Student: The target is the (S)-ureidoglycine aminohydrolase cupin domain-containing protein from Saccharomycetales, and the binder is a nanobody.
Target sequence: MPLTYKKRSEAYEVTPPQIAPNSFLGDVIASETSKEEQITGGFYKVIPGEPLTYTYGYDELKIVLEVNNGTFTVTDEEGTTVDAKPGDVLYFKKGSTITFKVEGGEDAYAYNFYAGKKYFGQV
Starting nanobody sequence: QVQLQESGGGLVQAGGSLRLSCAASGSTDEFDQAGWYRQAPGKQREFVAISIQQNIRYAGSVKGRFTISRDNAKNTVYLQMNSLEPEDTAVYYCNVLVGTKYYWGQGTQVTVSA

Structure prediction before any mutation:
Amino acid sequence: MPLTYKKRSEAYEVTPPQIAPNSFLGDVIASETSKEEQITGGFYKVIPGEPLTYTYGYDELKIVLEVNNGTFTVTDEEGTTVDAKPGDVLYFKKGSTITFKVEGGEDAYAYNFYAGKKYFGQV
Amino acid sequence: QVQLQESGGGLVQAGGSLRLSCAASGSTDEFDQAGWYRQAPGKQREFVAISIQQNIRYAGSVKGRFTISRDNAKNTVYLQMNSLEPEDTAVYYCNVLVGTKYYWGQGTQVTVSA
């Protein structure tokens, strides 16, 4: 099938598993190719807490879908920091080290969709 | 197609230990990701520990007391819980990624009495 379809109830509305104190991440869709050629998409939710610092083993694009009751900052290893807002698009180069942080009250969060040149489940 | 069976929960006194197991059946594929989560009465499900490839992370409240491990040959993930406290009382769930799907266990009750 050339088209693979995931409903909102199978994608956007599924809370990804928590992978760190401040971060929830989970893949939902990938191309049906060899692992080396795969493009994979998923969702990333971030809440207040110990910031996640992550070194990318692949190239990834991210669009910010929601930022609620707080601020969402994304910082690279050179100290460039952006205050990311809904609709913003971010590119993470393979090899970059990025810190993701949300500040705010207990109900603050940011929610993102990403697509990366990675196999399903690669982190 | 994959089914998870959690075991090892129960009633234990504070300071005691328990070892939880989560065994997968219905697949021969290794876990790409395996983790433990818990839900106390009146609270949201929270992160306890996760093993992603070679990376292991813990919630701050359990670090140093709990140890996640896995046996890929048996498709099983473990949580060794030492120095248990009443605040550790919860239903504990395992979550695994096999192939392109995330699976949750039914949960096992851990009760820590003072």

Tutor: Every structure and every effect on binding discussed here is computed, scored at the interface of a structure prediction model's output; none is measured.

Student: Counting residues sequentially along each chain, Tyr58 of the nanobody sits in CDR2. What does the edit Tyr58Gly do?

Tutor: It is predicted to leave the stability of the complex about where it was, so the parent sequence stays as it is. Tyr58 only grazes the target's Pro21, and Gly58 does the same. The nearby binder residue Arg57 loses a side-chain hydrogen bond to the backbone of the target's Ile19, yet the prediction hardly moves. Presumably a large ring adds little where it has almost nothing to touch.

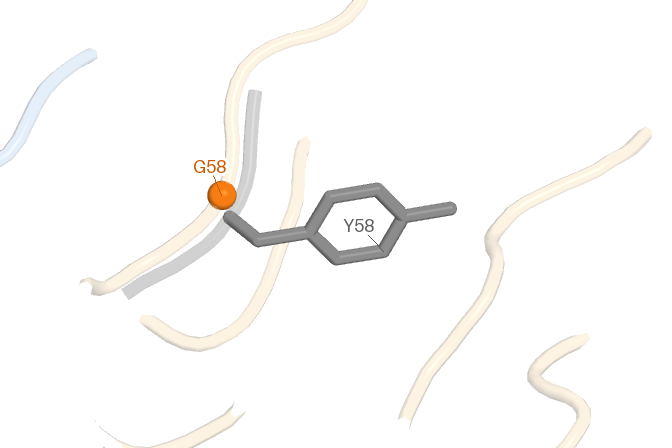
Close-up of Tyr58Gly, with the old side chain in gray and the new residue in orange; no target residue, which would be blue, is close enough to be drawn. Throughout, dashed lines are the polar contacts of just the one model drawn; the text goes by what most predictions agree on, which may be fewer bonds.

Student: Ile52 is also in CDR2. What about Ile52Gly?

Tutor: This variant is predicted to destabilize the complex strongly, and it is dropped. In the parent sequence, Ile52 packs against the target's Ile19 and Val123, both hydrophobic. With glycine there, the model no longer places residue 52 with confidence. The likely reason is the loss of a greasy side chain from a greasy patch.

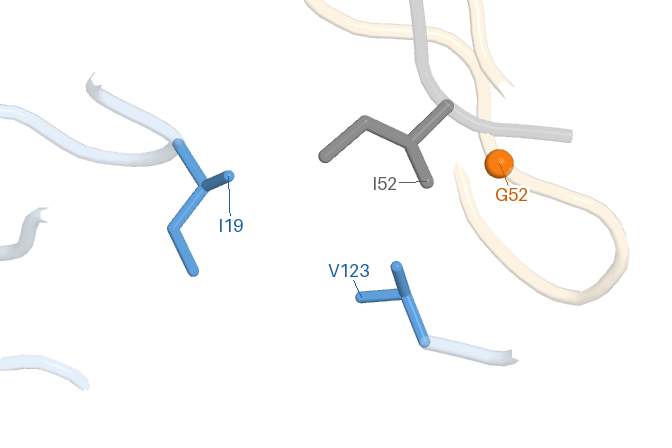
Close-up of Ile52Gly beside the target's Ile19 and Val123.

Student: Moving to CDR3, what happens with Leu97Trp?

Tutor: The complex is predicted to be strongly destabilized, so Leu97 stays. Leu97 rests on the target's Phe120, whereas Trp97 has no confidently predicted position. Tryptophan is hydrophobic too, so its much greater size is the likelier problem.

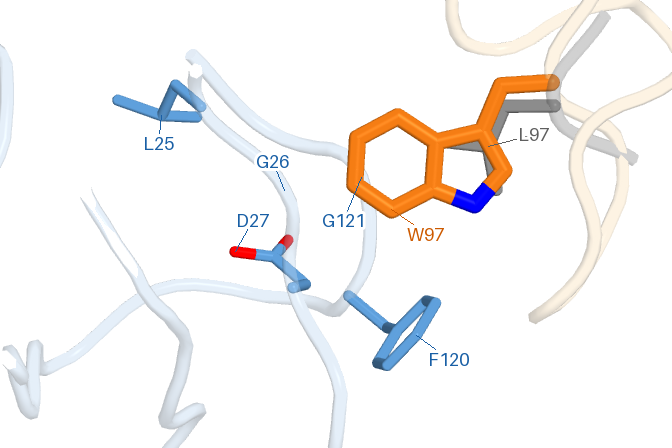
Close-up of Leu97Trp near the target's Leu25, Gly26, Asp27, Phe120 and Gly121.

Student: Now a double edit, Ile52Met/Tyr102Asp, in CDR2 and CDR3. How does it fare?

Tutor: Strong destabilization is predicted, and neither edit is kept. Ile52 packs on the target's Ile19 and Val123. Tyr102 packs on the target's Pro17 and Gly26, and its side chain hydrogen-bonds to the backbone of the target's Asp27. Neither replacement is placed confidently. Aspartate brings a negative charge and no ring, which may suit this spot poorly, but the pair was changed together, so the damage can't be divided between them.

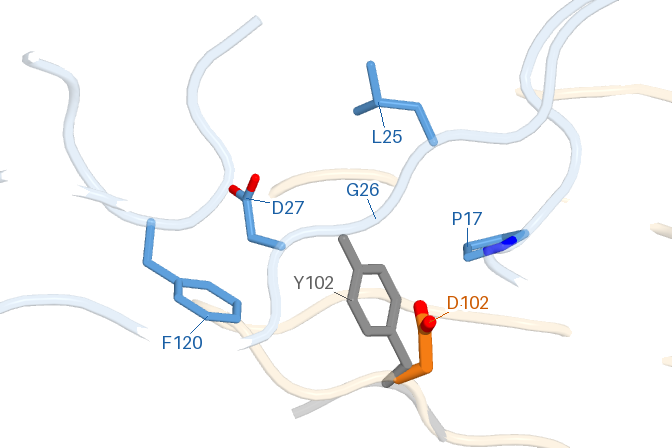
Close-up of Tyr102Asp, laid onto the earlier design's pose, near the target's Pro17, Leu25, Gly26, Asp27 and Phe120.

Student: And Ile52Leu/Asn55Gln, both in CDR2?

Tutor: This pair is predicted to stabilize the complex, a plain gain, and both edits join the parent sequence. Leu52 still packs on the target's Val123, though its contact with Ile19 is no longer listed. Asn55 had no steady contact, while Gln55 lightly meets the target's Tyr54 and Val123. Elsewhere in the binder, Gln33 gains a hydrogen bond to the backbone of the target's Gly121, Arg57 packs on Ile19, and Gln53 loses its bond to Tyr119. Leucine keeps position 52 hydrophobic and glutamine has a longer reach than asparagine, but which edit matters more is unknown.

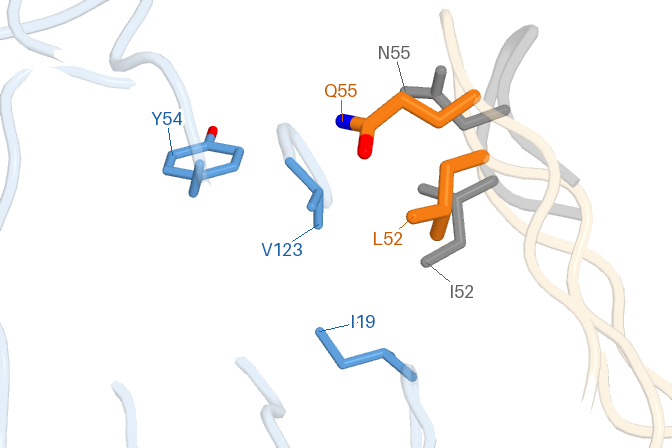
Close-up of Ile52Leu/Asn55Gln near the target's Ile19, Tyr54 and Val123.

Student: With those two edits in place, what does Tyr102Pro do in CDR3?

Tutor: It is predicted to destabilize the complex strongly, so Tyr102 remains. In this parent sequence, Tyr102 packs on the target's Pro17 and Phe120 and hydrogen-bonds to the backbone of Asp27. Pro102 has no confident placement. Proline lacks both the aromatic ring and the hydroxyl, which probably accounts for much of the loss.

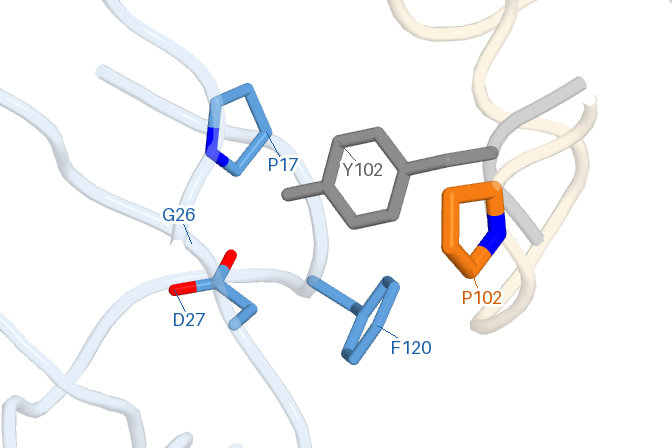
Close-up of Tyr102Pro near the target's Pro17, Gly26, Asp27 and Phe120.

Student: What about Thr100Ser, also in CDR3?

Tutor: No real change in stability is predicted, and the parent sequence keeps Thr100. Both side chains pack on the target's Phe120. They are small and both carry a hydroxyl, so a near-tie is unsurprising.

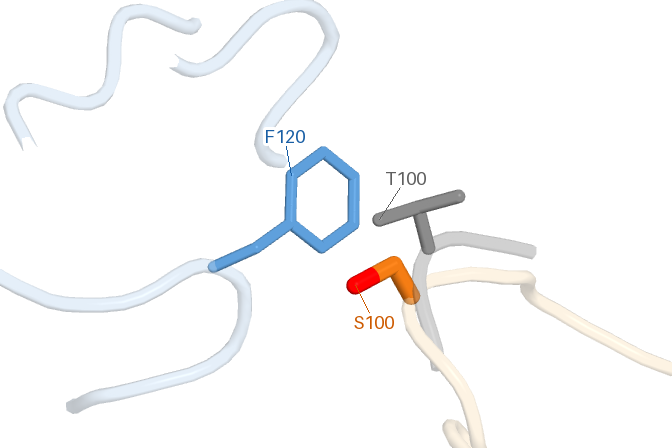
Close-up of Thr100Ser beside the target's Phe120.

Student: Back at position 97, how does Leu97Gln compare?

Tutor: The predicted stability is about the same, and leucine is retained. Leu97 packs on the target's Phe120 and Gly121; Gln97 keeps only the Phe120 contact. Around it, the binder's Asp32 gains a salt bridge with the target's Lys35, and Arg57 trades its contacts with Ile19 for a hydrogen bond to the backbone of Thr53. These gains and losses may roughly cancel. Glutamine is close to leucine in size, so this spot seems to accept some polarity.

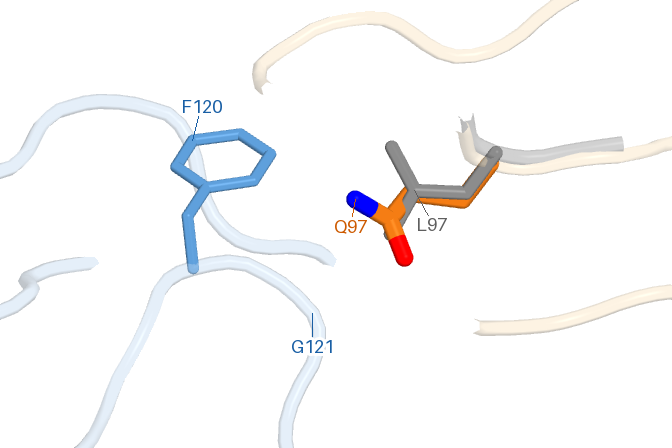
Close-up of Leu97Gln near the target's Phe120 and Gly121.

Student: Tyr58 could also become larger. What does Tyr58Trp do?

Tutor: It is predicted neither to stabilize nor to destabilize the complex noticeably, so it isn't adopted. Trp58, like Tyr58, just brushes the target's Pro21. Other contacts shuffle: Gln55 packs on the target's Tyr54 and Arg57 turns to Leu52 and Thr53, while bonds from Phe47, Arg57 and Tyr102 to the target are lost. A bigger ring apparently finds no more to hold at this edge.

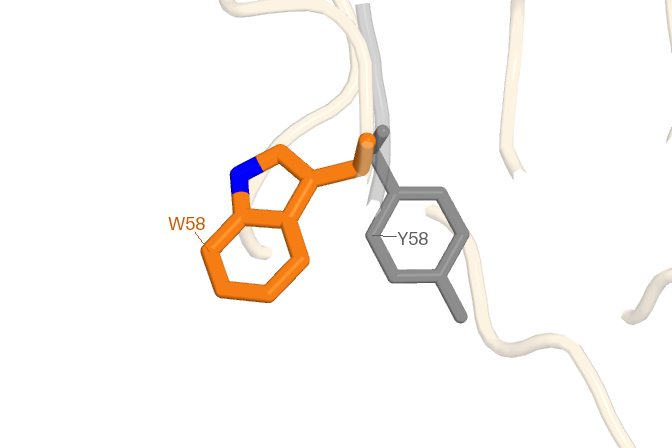
Close-up of Tyr58Trp, with no target residue close enough to be drawn.

Student: Would a hydrophobic residue without a ring serve at 102, as in Tyr102Ile?

Tutor: The prediction is strong destabilization, and the edit is rejected. Tyr102's packing on the target's Pro17 and Phe120, and its bond to the backbone of Asp27, give way to an isoleucine the model can't place confidently. Hydrophobicity alone does not seem to replace a ring with a hydroxyl.

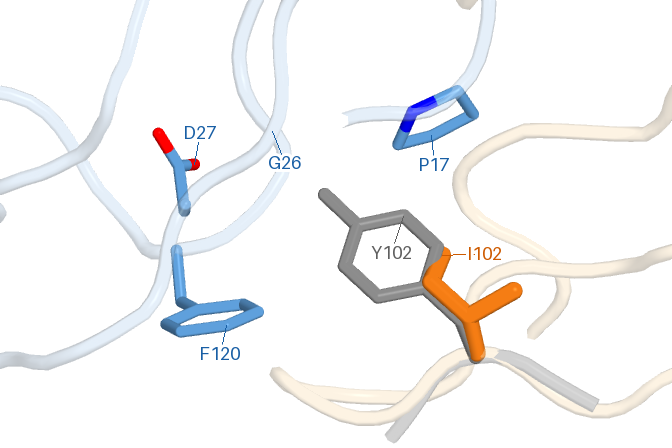
Close-up of Tyr102Ile, laid onto the earlier design's pose, near the target's Pro17, Gly26, Asp27 and Phe120.

Student: At position 52, now leucine, what about Leu52Phe?

Tutor: This variant is predicted to destabilize the complex, plainly though not drastically, so Leu52 stays. Phe52 actually touches more, packing on the target's Ile19 as well as Val123. Yet the binder's Gln53 loses hydrogen bonds to the backbone of Gly121 and Val123, and Arg57 swaps its bond at Ile19 for one at Thr53. Gln55 gains a bond to the backbone of Val123. Perhaps the bulkier ring fits only by disturbing its neighbors.

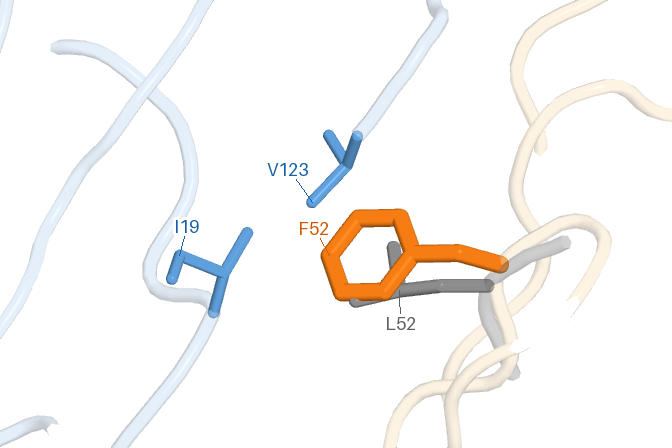
Close-up of Leu52Phe beside the target's Ile19 and Val123.

Student: And a polar side chain at 102, Tyr102Asn?

Tutor: Strong destabilization is predicted again, and the parent sequence is unchanged. Asn102 makes no steady contact with the target, so the packing on Pro17 and Phe120 and the bond to Asp27 all disappear. Arg57 also loses its bond to the backbone of Ile19. Asparagine can hydrogen-bond, but it is smaller and has no ring to pack.

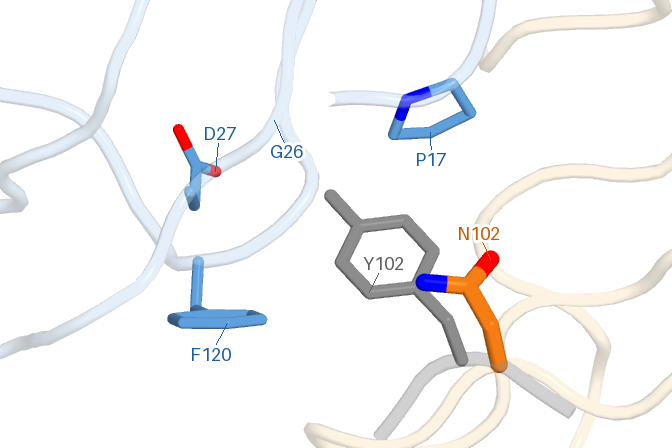
Close-up of Tyr102Asn near the target's Pro17, Gly26, Asp27 and Phe120.

Student: What does the CDR3 pair Leu97Phe/Tyr102Val do?

Tutor: The pair is predicted to destabilize the complex strongly, and neither edit is carried forward. Leu97 had packed on the target's Phe120 and Gly121, and Tyr102 on Pro17 and Phe120 with a bond to Asp27. Neither new residue is placed with confidence. Valine lacks tyrosine's ring and hydroxyl, but this variant alone can't say which edit does the harm.

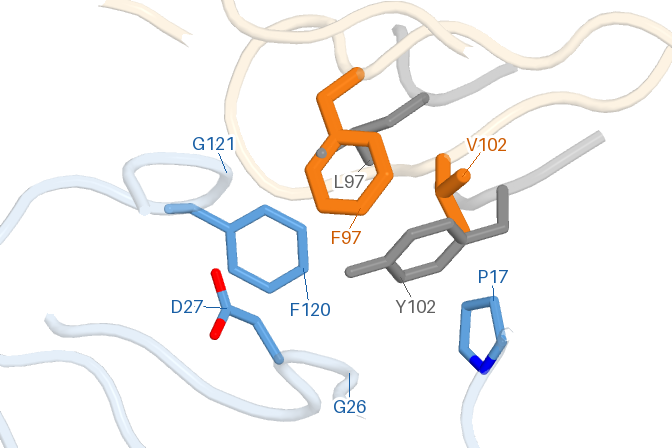
Close-up of Leu97Phe/Tyr102Val near the target's Pro17, Gly26, Asp27, Phe120 and Gly121.

Student: Then take Leu97Phe by itself. What is the outcome?

Tutor: On its own it is still predicted to destabilize the complex strongly, so Leu97 is kept. That shows this edit is enough to do heavy damage, without clearing Tyr102Val. Oddly, Phe97 keeps its packing on the target's Phe120 and Gly121. The losses lie elsewhere: Arg57 lets go of Ile19, and Tyr102 loses its bond to Asp27. Those may contribute, and phenylalanine's size, like tryptophan's, may be the root of it.

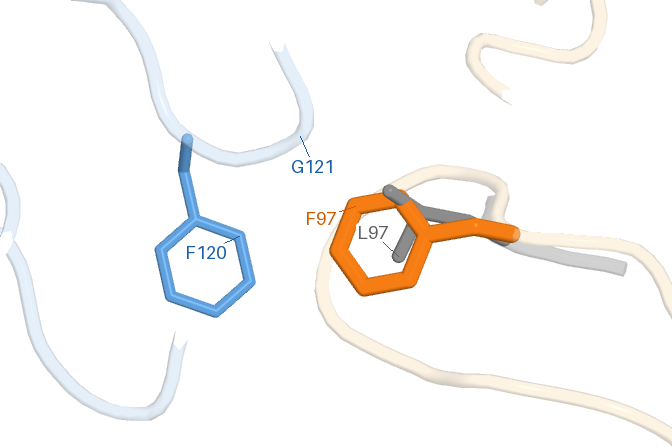
Close-up of Leu97Phe beside the target's Phe120 and Gly121.

Student: How about a long, charged side chain at position 100, Thr100Arg?

Tutor: It is predicted to stabilize the complex, a plain improvement, and Arg100 enters the parent sequence. It still packs on the target's Phe120, as Thr100 did, and its side chain adds hydrogen bonds to the backbone of Ala30 and Ser31. Tyr102 also packs on Gly26. The likely benefit is arginine's reach and its capacity for several hydrogen bonds.

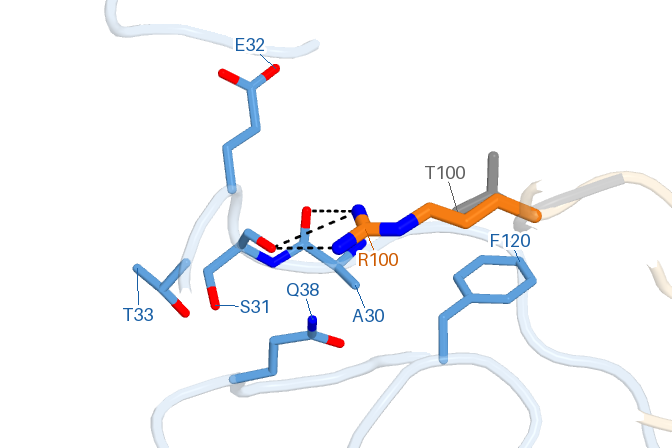
Close-up of Thr100Arg near the target's Ala30, Ser31, Glu32, Thr33, Gln38 and Phe120.

Student: And the reverse kind of change in CDR2, Arg57Asn?

Tutor: This too is predicted to stabilize the complex plainly, and Asn57 is carried forward. It keeps the side-chain hydrogen bond to the backbone of the target's Ile19 and also packs on Ala20. Leu52 regains Ile19, while Gln53 and Gln54 form backbone-to-backbone hydrogen bonds with Val123. Some framework contacts with Gln18 are lost, as is Gln53's side-chain bond to Gly121. A shorter, uncharged polar residue seems to suffice here.

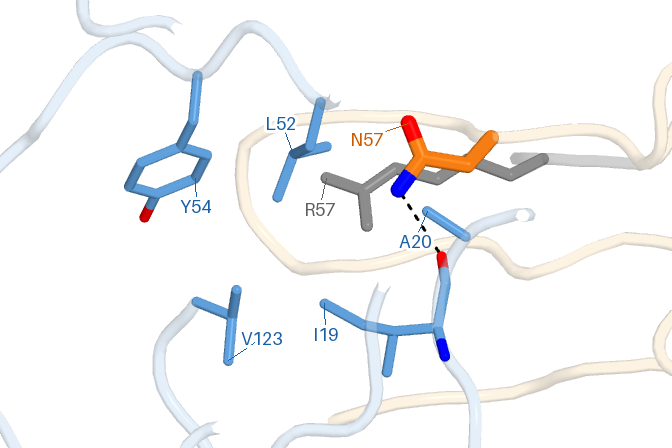
Close-up of Arg57Asn near the target's Ile19, Ala20, Leu52, Tyr54 and Val123.

Student: On that parent sequence, what does Leu52Ala do?

Tutor: The complex is predicted to be strongly destabilized, so leucine stays. Ala52 still packs on the target's Val123 but loses Ile19, and Gln53's backbone bond to Val123 goes as well. Alanine is hydrophobic but probably too small to fill the space.

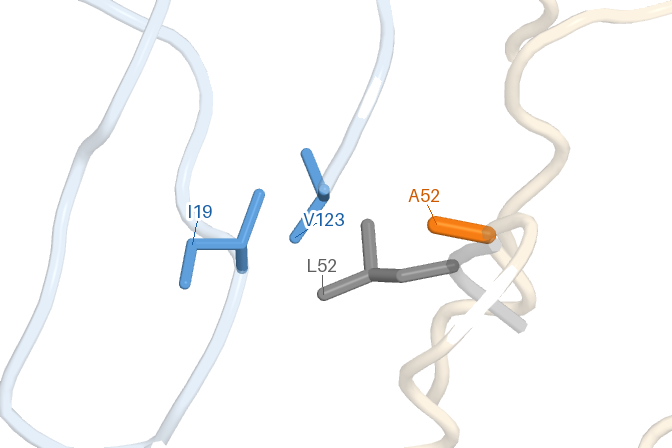
Close-up of Leu52Ala beside the target's Ile19 and Val123.

Student: And Leu52Pro?

Tutor: It is predicted to destabilize the complex strongly, and it is not kept. Pro52 holds on to the target's Val123 but not Ile19. Gln53 and Gln54 lose their backbone bonds to Val123, and Gln33 its bond to Gly121; Leu97's added packing on Gly121 does not compensate. Proline's rigidity may upset this stretch of CDR2.

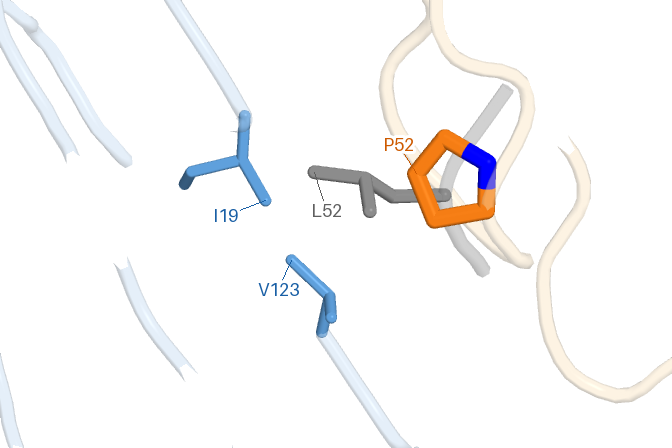
Close-up of Leu52Pro beside the target's Ile19 and Val123.

Student: Which sequence is the overall best, then?

Tutor: The one carrying Ile52Leu/Asn55Gln/Arg57Asn/Thr100Arg, predicted to form a far more stable complex than the start. In its model, Arg100 also forms a salt bridge with the target's Glu32.
Best nanobody sequence: QVQLQESGGGLVQAGGSLRLSCAASGSTDEFDQAGWYRQAPGKQREFVAISLQQQINYAGSVKGRFTISRDNAKNTVYLQMNSLEPEDTAVYYCNVLVGRKYYWGQGTQVTVSA

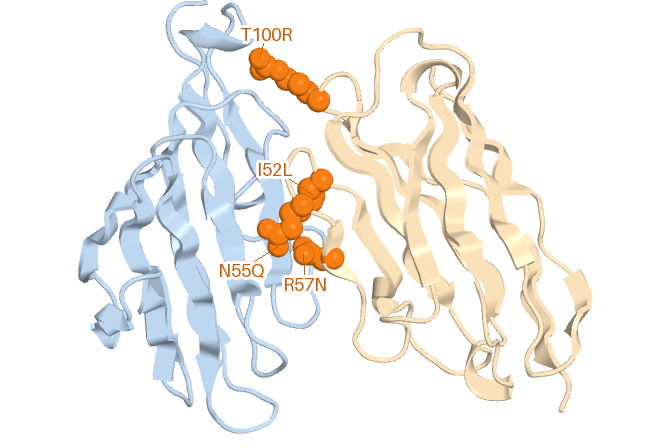
The whole final complex, with the target in pale blue, the nanobody in pale orange, and the side chains that differ from the start as orange spheres.

Student: So what does this target want from a binder?

Tutor: The predictions favor a mid-sized, flexible hydrophobic residue at 52, against the target's Ile19 and Val123. Leucine does well there, though it arrived together with Asn55Gln; glycine, alanine, proline and phenylalanine all cost stability. At 102 they favor tyrosine, beside Pro17: proline, isoleucine and asparagine each fail alone, while aspartate and valine were tried only within failing pairs. At 97, facing Phe120, leucine or glutamine is tolerated, but the bulky aromatics phenylalanine and tryptophan are best avoided.

Position 100 rewards a long, positively charged arginine that can reach Ser31 and Glu32, while threonine and serine are about equal. Position 57 favors a compact polar asparagine bonded to the backbone of Ile19. Position 58 matters little, whether glycine, tyrosine or tryptophan. Tyr37, Phe47, Gln53 and Gln54 also touch the target in the final model, but no edit tests them, so keeping them is simply the cautious choice.